# Nanobody variants against Immunity protein 35

The target was Immunity protein 35 from Kibdelosporangium: MSPTTEQSIADTLPDSYDADFNTAVAEMVADQAPRVFAVVLEYGEQVEAEIAAWGMALDDYAYMTTADGKTQYLLAEPDNALRYVRNRTNITPHLVWATPSELAAQE

The starting nanobody, numbered sequentially along its chain, was: EVQLVESGGGLVQPGGSLTLSCAASGFTFSDNGMAWYRQAPGKKRELVAFINNQGDTDYMDSVKGRFTISRDNAKNSVYLQMNSLRAEDTAVYYCAAFDFASATESWGQGTLVTVSS

Structure prediction before any mutation:
């Protein structure tokens, strides 16, 4: 691997144009990606947990679907997601944001 | 062919009430989510209330407790009951239908609500 000298080689080859396009596409997706969250139900006190729903925060609303894909919501704000779980003894809902950048930084 | 026709807007004093109605046609109403949006001049459009095809609802925080969305699948209609109206509720209100299968929205023409003393 020659990480300090690779950029000059790319400039001299016909395929460098395609690599620049793919990089631009990846940057566009990274820049525009919505934040993703899950609704997690905790049963008991740290006894059992399951993902009940997935959502993504968009400009005007959050879109959410139940984990089985059968029920969909538009939410005025992501925190409203917690209001669509049944209030029962020993069930505590959580809004958990997916943050993949921390996992990618560990590599 | 999709049509959404709002009615019930008007001029009302602060603290007053209005009921907005939206009659829908051209799609399978019971399979769609229904929403009310509003837009005041110079402001961005905001989701006021939503009701899914199973009757679950959501509201923006500033209207919670004052506004109620409901639907009548037999009449292909969605309603917004607005109570305790305030000047900041002044806007054009739009009915929208969301088809989750195609991820598309259809919009009505809007109805003006003016809250003024």
């Amino acid at each position: 691997m020659s990480p300090t000298t690779e950029q000059s080689i790319a400039d001299t080859l016909p395929d460098s144009y395609d690599a620049d396009f793919n990089t631009a596409v990846a940057e566009m997706v990274a820049d525009q990606a919505p934040r993703v969250f899950a609704v997690v139900l905790e049963y008991g006190e740290q006894v059992e947990a399951e993902i009940a729903a997935w959502g993504m925060a968009l400009d005007d609303y959050a879109y959410m679907t139940t984990a089985d894909g059968k029920t969909q919501y538009l939410l005025a704000e992501p925190d409203n997601a917690l209001r669509y779980v049944r209030n029962r003894t020993n069930i505590t809902p959580h809004l958990v944001w997916a943050t993949p950048s921390e996992l990618a930084a560990q590599e | 062919e999709v049509q959404l026709v709002e009615s019930g807007g008007g001029l009302v004093q602060p603290g007053g009430s209005l009921t907005l109605s939206c009659a829908a046609s051209g799609f399978t109403f019971s399979d769609n989510g229904m929403a009310w949006y509003r837009q005041a001049p110079g402001k961005k459009r905001e989701l006021v209330a939503f009701i899914n095809n199973q009757g679950d609802t959501d509201y923006m925080d500033s209207v919670k407790g004052r506004f109620t969305i409901s639907r009548d699948n037999a009449k292909n209609s969605v309603y917004l009951q607005m109570n305790s109206l305030r000047a900041e509720d002044t806007a054009v209100y739009y009915c929208a239908a969301f088809d989750f299968a195609s991820a598309t929205e259809s919009w009505g023409q809007g109805t003006l609500v003016t809250v003024s003393s």

Every structure and binding outcome here came from a computed prediction, and none was measured.

1. The first mutant had aspartate in place of Gln54 and alanine in place of Thr57, both in CDR2. Gln54 had hydrogen-bonded to target Thr71, and the backbone of Thr57 to target Tyr84. Computed binding fell sharply, so the starting design remained the current lead. No reliable complex emerged, and the two effects could not be separated.

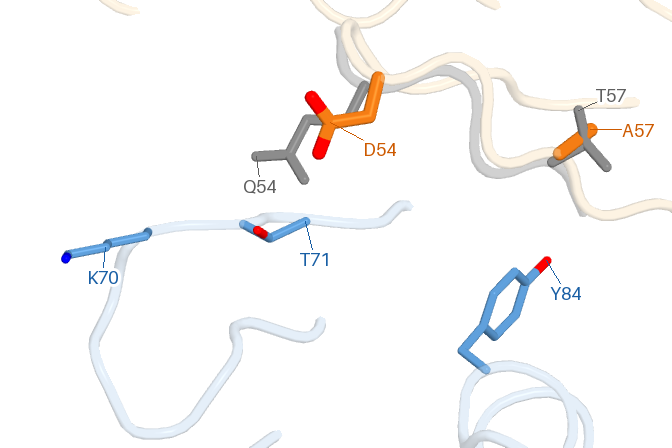
Aspartate at 54 and alanine at 57 are overlaid on the earlier pose, with old side chains gray, new ones orange, and target Lys70, Thr71 and Tyr84 blue. Each close-up shows one of several predicted models, with close polar atoms joined by dashes; some don't hold up in repeat predictions, and the text doesn't count them.

2. Arginine went in place of Phe50, a CDR2 residue that lay against target Tyr73 and Leu74. The mutant ranked far lower and could not be placed with confidence. Burying a charge against that hydrophobic patch was probably costly.

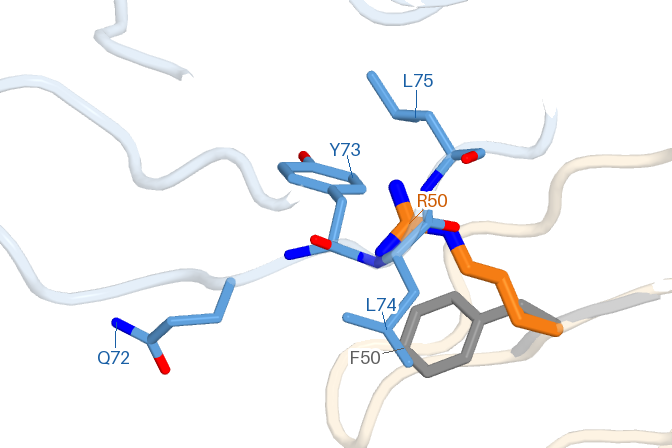
Arginine at 50 is overlaid on the earlier pose beside target Tyr73 and Leu74.

3. Isoleucine was tried in place of Asp58. This CDR2 aspartate nestled against target Leu75, Asn80 and Tyr84, hydrogen-bonding to the last two and to the backbone of target Ala76. The predicted loss was large, with no convincing binding mode. Isoleucine's side chain could make none of those bonds, which likely mattered.

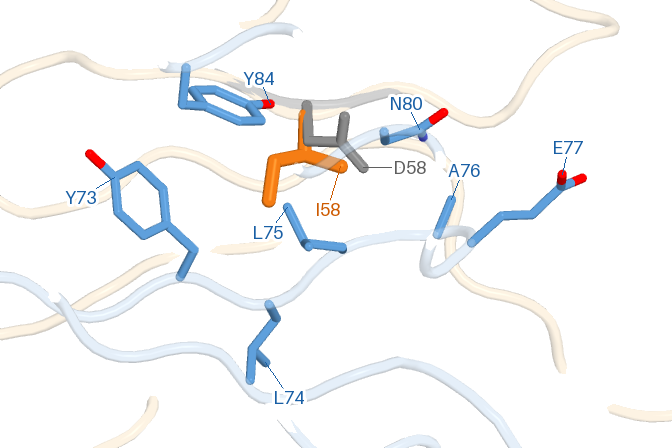
Isoleucine at 58 is overlaid on the earlier pose near target Ala76, Asn80 and Tyr84.

4. This mutant carried arginine in place of Gln54, the partner of target Thr71, and phenylalanine in place of Ala103, a CDR3 residue with no lasting contact. It was predicted to bind more tightly and became the current lead. Arg54 hydrogen-bonded to the backbone of target Lys70, while Phe103 covered target Met56, Leu58 and Tyr63. Binder Leu47 also reached target Ala76, though binder Asp56 lost its hydrogen bond to target Tyr73. The added hydrophobic packing plausibly helped, but neither substitution was tested alone.

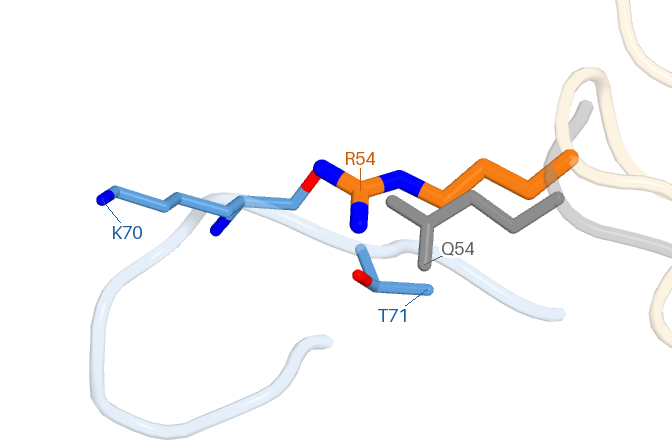
Arginine at 54 is shown with target Lys70 and Thr71.

5. With methionine in place of Phe103, the ring over target Met56, Leu58 and Tyr63, computed binding was about the same, and the lead kept phenylalanine. Methionine still touched target Met56 and Tyr63, while binder Leu47 slipped off target Ala76. A large hydrophobic side chain apparently sufficed at 103, aromatic or not.

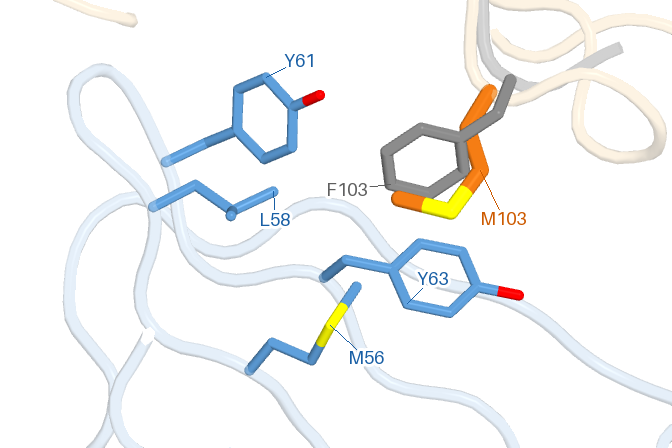
Methionine at 103 is shown with target Met56, Leu58 and Tyr63.

6. Asparagine in place of Thr57 came with methionine in place of Phe100. The threonine's backbone had bonded to target Tyr84, and the CDR3 phenylalanine had rested on target Tyr63 and Gln72. The pair ranked far below the current lead. Without a dependable model of the complex, the cause stayed open.

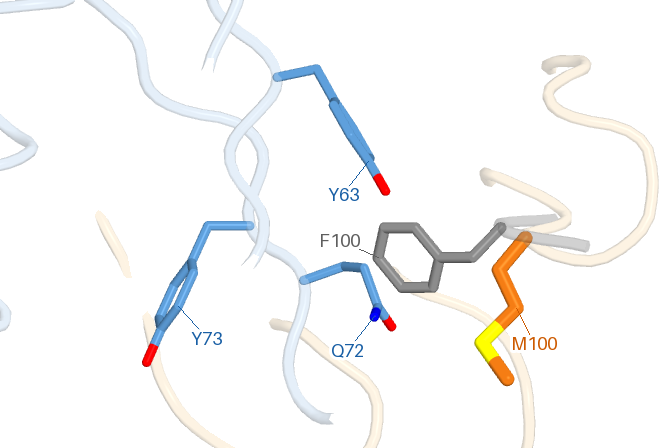
Methionine at 100 is overlaid on the earlier pose near target Tyr63 and Gln72.

7. Tyrosine went in place of Asp58, the hydrogen-bond partner of target Ala76, Asn80 and Tyr84. Computed binding dropped steeply, leaving the nanobody's position uncertain. Tyrosine can form hydrogen bonds, but it was probably too bulky to reproduce the short carboxylate's geometry.

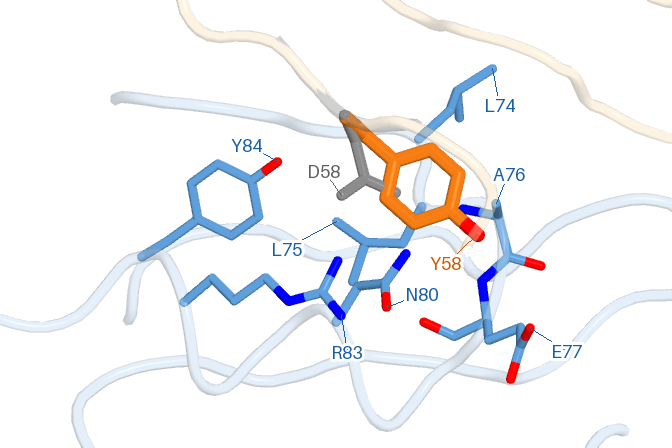
Tyrosine at 58 is overlaid on the earlier pose near target Ala76, Asn80 and Tyr84.

8. Leucine in place of Phe50 changed the side chain facing target Tyr73 and Leu74. The result was a large predicted loss and no well-defined complex. Hydrophobicity alone seemed insufficient here, suggesting that the flat ring mattered.

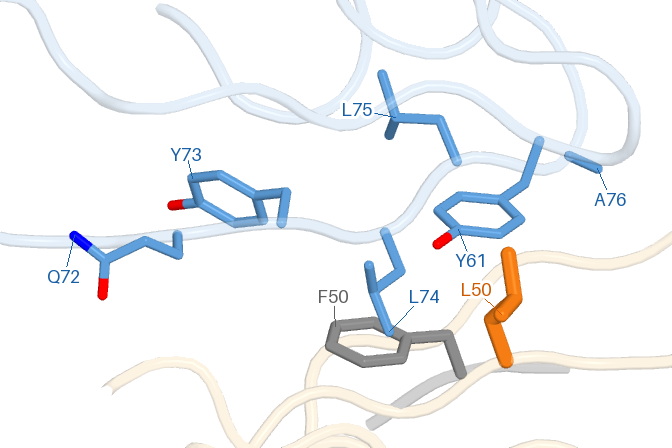
Leucine at 50 is shown with target Tyr73 and Leu74.

9. Two CDR3 substitutions were combined: methionine in place of Phe100, which touched target Tyr63 and Gln72, and tryptophan in place of Glu105, which only grazed target Tyr61 and Leu74. The mutant was predicted to bind more weakly. Trp105 settled against both of those neighbors, but Met100 kept only target Gln72, and binder Leu47 lost target Leu74 and Leu75. Those losses may have outweighed the new packing. Since Met100 allowed a defined complex here, suspicion in mutant 6 shifted toward binder Asn57.

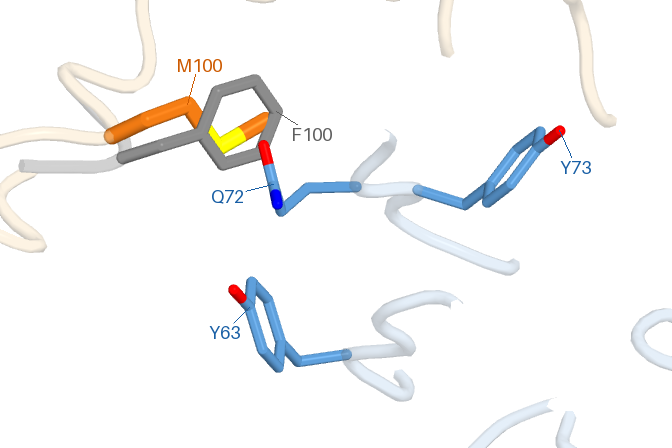
Methionine at 100 is shown with target Tyr63 and Gln72.

10. Isoleucine in place of Phe50 was paired with the original glutamine in place of Arg54. The ring had contacted target Tyr73 and Leu74, and the arginine the backbone of target Lys70. This mutant ranked much lower and gave no trustworthy arrangement. Isoleucine was the likelier cause, because the starting design had docked with Gln54.

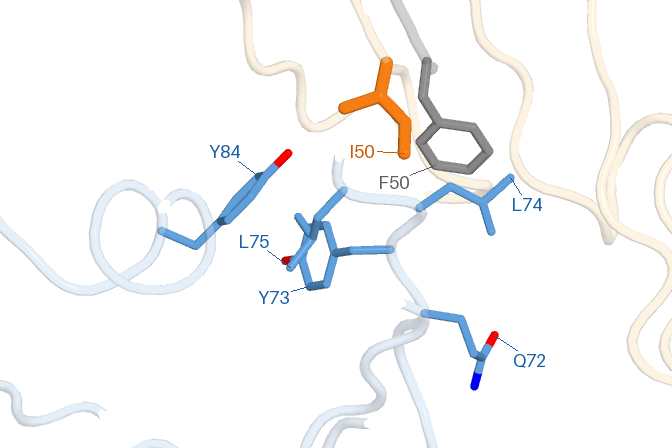
Isoleucine at 50 is shown with target Tyr73 and Leu74.

11. Leucine in place of Asp58 and valine in place of Phe103 altered the residues facing, respectively, target Ala76, Asn80 and Tyr84, and target Met56, Leu58 and Tyr63. Computed binding went far down, and no new contacts could be assigned. Losing the aspartate's hydrogen bonds could have been enough, although the smaller valine may have contributed.

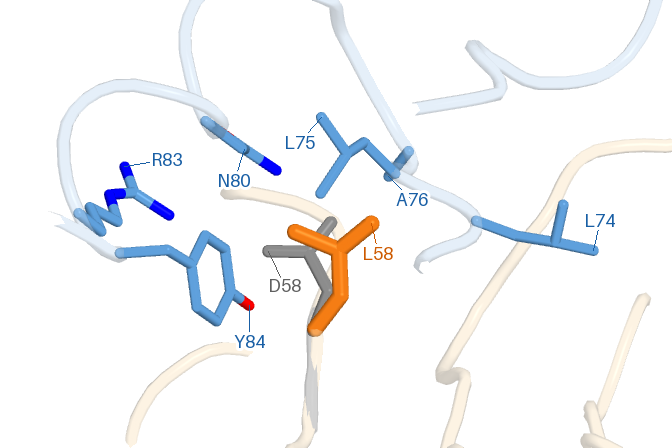
Leucine at 58 is overlaid on the earlier pose near target Ala76, Asn80 and Tyr84.

12. Tryptophan was put in place of Phe50, against target Tyr73 and Leu74. The mutant was predicted to bind far more weakly, with no settled orientation. The side chain was still aromatic, so the larger indole probably did not fit.

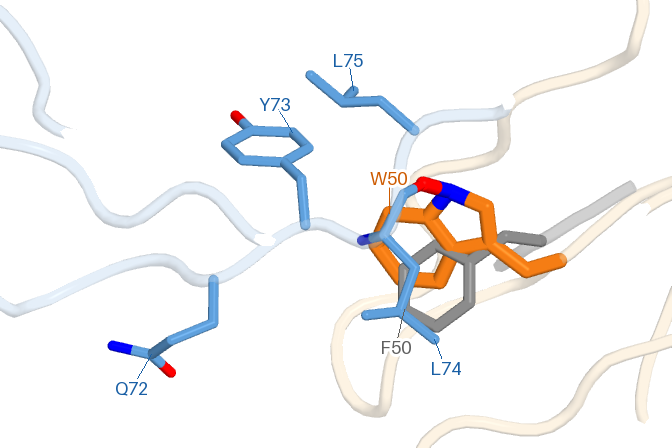
Tryptophan at 50 is shown with target Tyr73 and Leu74.

13. Tyrosine went in place of both Phe50, which met target Tyr73 and Leu74, and Phe100, which met target Tyr63 and Gln72. A large predicted loss followed, and the complex could not be modelled reliably. Only two hydroxyls had been added, so at least one site seemed intolerant of extra length or polarity.

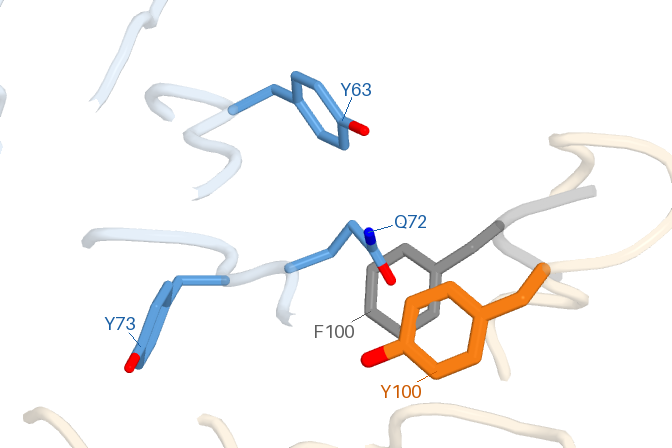
Tyrosine at 100 is overlaid on the earlier pose near target Tyr63 and Gln72.

14. Serine in place of Tyr59, whose backbone bonded to target Asn80, accompanied tyrosine in place of Phe100, beside target Tyr63 and Gln72. The mutant ranked far lower, without a credible docking. Sharing Tyr100 with the previous mutant made that hydroxyl suspect, but neither mutant isolated it.

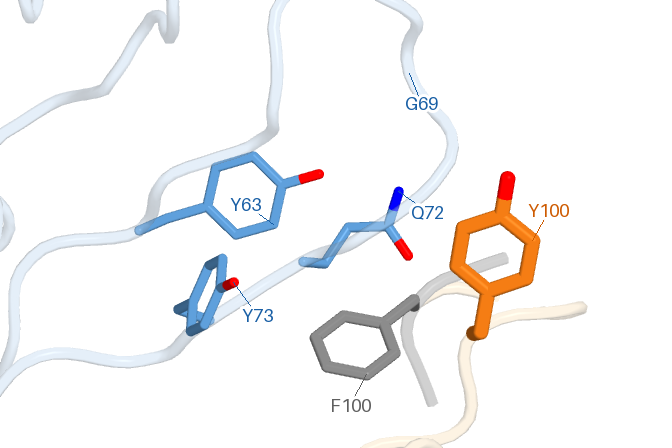
Tyrosine at 100 is overlaid on the earlier pose near target Tyr63, Gly69 and Gln72.

15. Next came leucine in place of Thr57, the backbone partner of target Tyr84, with threonine in place of Phe103, which covered target Met56, Leu58 and Tyr63. Computed binding fell heavily, and no clear interface was found. A small polar residue may have suited the hydrophobic patch poorly, though the other mutants that changed Thr57 had fared similarly.

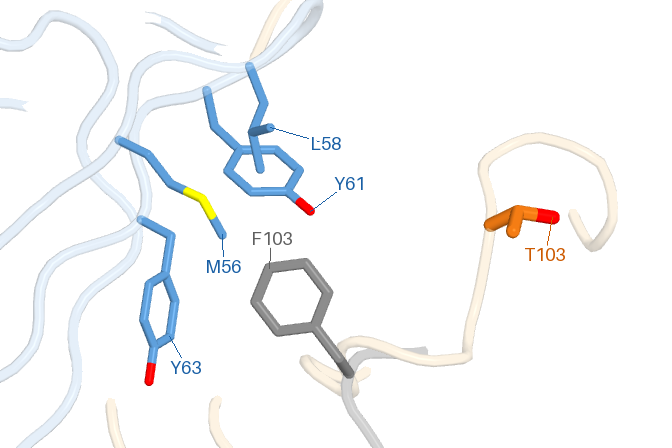
Threonine at 103 is overlaid on the earlier pose near target Met56, Leu58 and Tyr63.

16. Asparagine was introduced in place of Asp56, a CDR2 residue leaning on target Tyr73. This gave a predicted gain, and the mutant became the current lead. Asn56 leaned on the same tyrosine, so the contacts did not explain the difference. A neutral amide may simply have been cheaper to bury than a carboxylate.

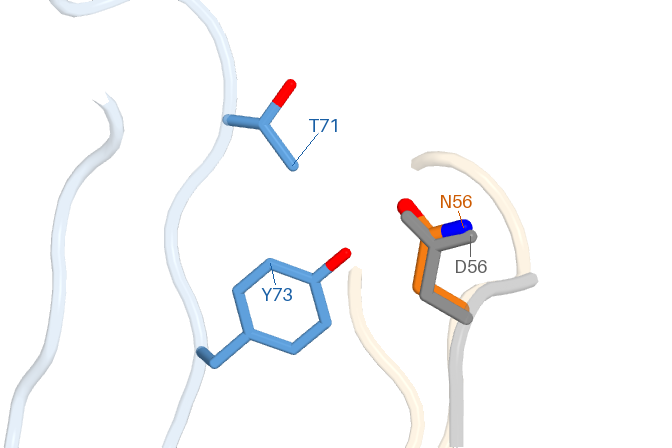
Asparagine at 56 is shown with target Thr71 and Tyr73.

17. Phenylalanine went in place of Glu105, which had only brushed target Tyr61 and Leu74. Computed binding went up, and the substitution joined the current lead. The ring packed against both residues, and the binder's framework Tyr37 gained packing and a hydrogen bond with target Asp60, although Phe103 lost target Leu58. A nonpolar ring likely suited this surface better than a charge. The loss in mutant 9 could therefore have reflected Met100, tryptophan's bulk, or both.

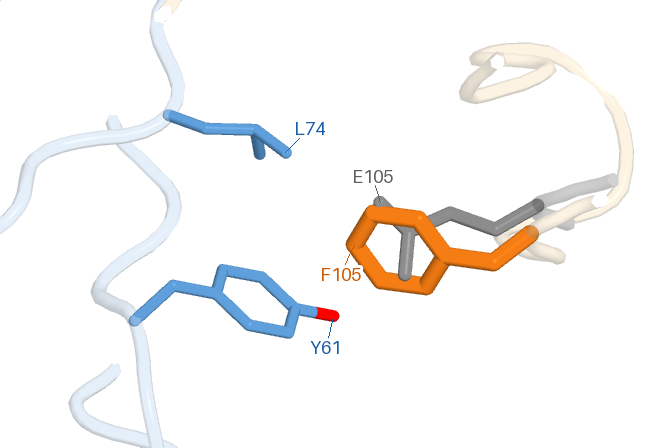
Phenylalanine at 105 is shown with target Tyr61 and Leu74.

18. Arginine was tried in place of Phe103, which now sat on target Met56 and Tyr63. The mutant ranked far below the current lead. Arg103 found no stable partner, binder Phe100 lost target Tyr63, and binder Tyr37 lost its hydrogen bond to target Asp60, although binder Phe98 picked up target Tyr63. A charged group apparently could not cover this patch as phenylalanine or methionine had.

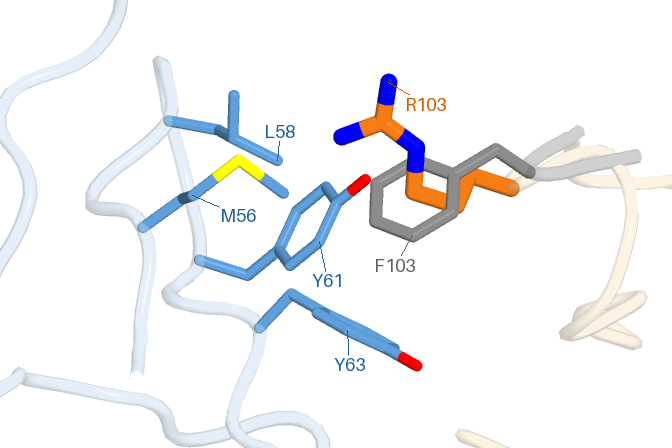
Arginine at 103 is shown with target Met56 and Tyr63.

19. Histidine went in place of Asn52, a CDR2 residue hydrogen-bonded to the backbone of target Gln72. The mutant was predicted to bind more weakly and was not kept. His52 still bonded to Gln72 and packed against it, while binder Asn56 gained contact with target Thr71 and a hydrogen bond to target Tyr73. These contacts did not account for the loss.

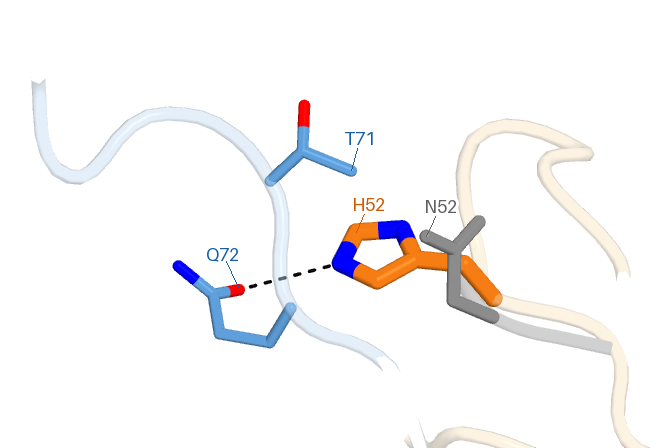
Histidine at 52 is shown with target Thr71 and Gln72.

The best design was mutant 17, carrying Arg54, Asn56, Phe103 and Phe105. It ranked far higher than the start, and its interface was predicted with moderate confidence.

Its sequence was: EVQLVESGGGLVQPGGSLTLSCAASGFTFSDNGMAWYRQAPGKKRELVAFINNRGNTDYMDSVKGRFTISRDNAKNSVYLQMNSLRAEDTAVYYCAAFDFASFTFSWGQGTLVTVSS

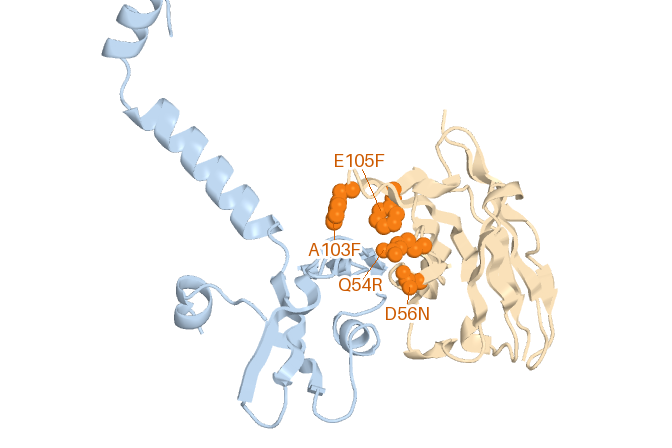
The final complex is shown with the target pale blue, the binder pale orange and the side chains that differ from the start as orange spheres.

The predictions favored a binder that combined a precisely fitted CDR2 with a hydrophobic CDR3. In CDR2, they favored phenylalanine at 50 against target Tyr73 and Leu74, and aspartate at 58 bonding to target Ala76, Asn80 and Tyr84. Asparagine was preferred to histidine at 52 and to aspartate at 56. Arg54 ended up bonded to target Lys70 and Thr71, though its own contribution was never isolated. From the framework, Tyr37 and Arg45 held target Asp60 and Leu47 lay along target Leu74 to Ala76, but none of the three was varied.

In CDR3, the favored arrangement put large nonpolar side chains over target Met56, Tyr61, Tyr63 and Leu74: phenylalanine or methionine at 103 and phenylalanine at 105, alongside the existing Phe98 and Phe100. The predictions argued against changing the size or shape of Phe50, trading Asp58 for a hydrophobic or bulky residue, putting arginine at 103, or leaving glutamate at 105. Substitutions at binder Thr57, Tyr59 and Phe100 also accompanied predicted losses, but only in paired mutants, so the case for preserving them was less direct.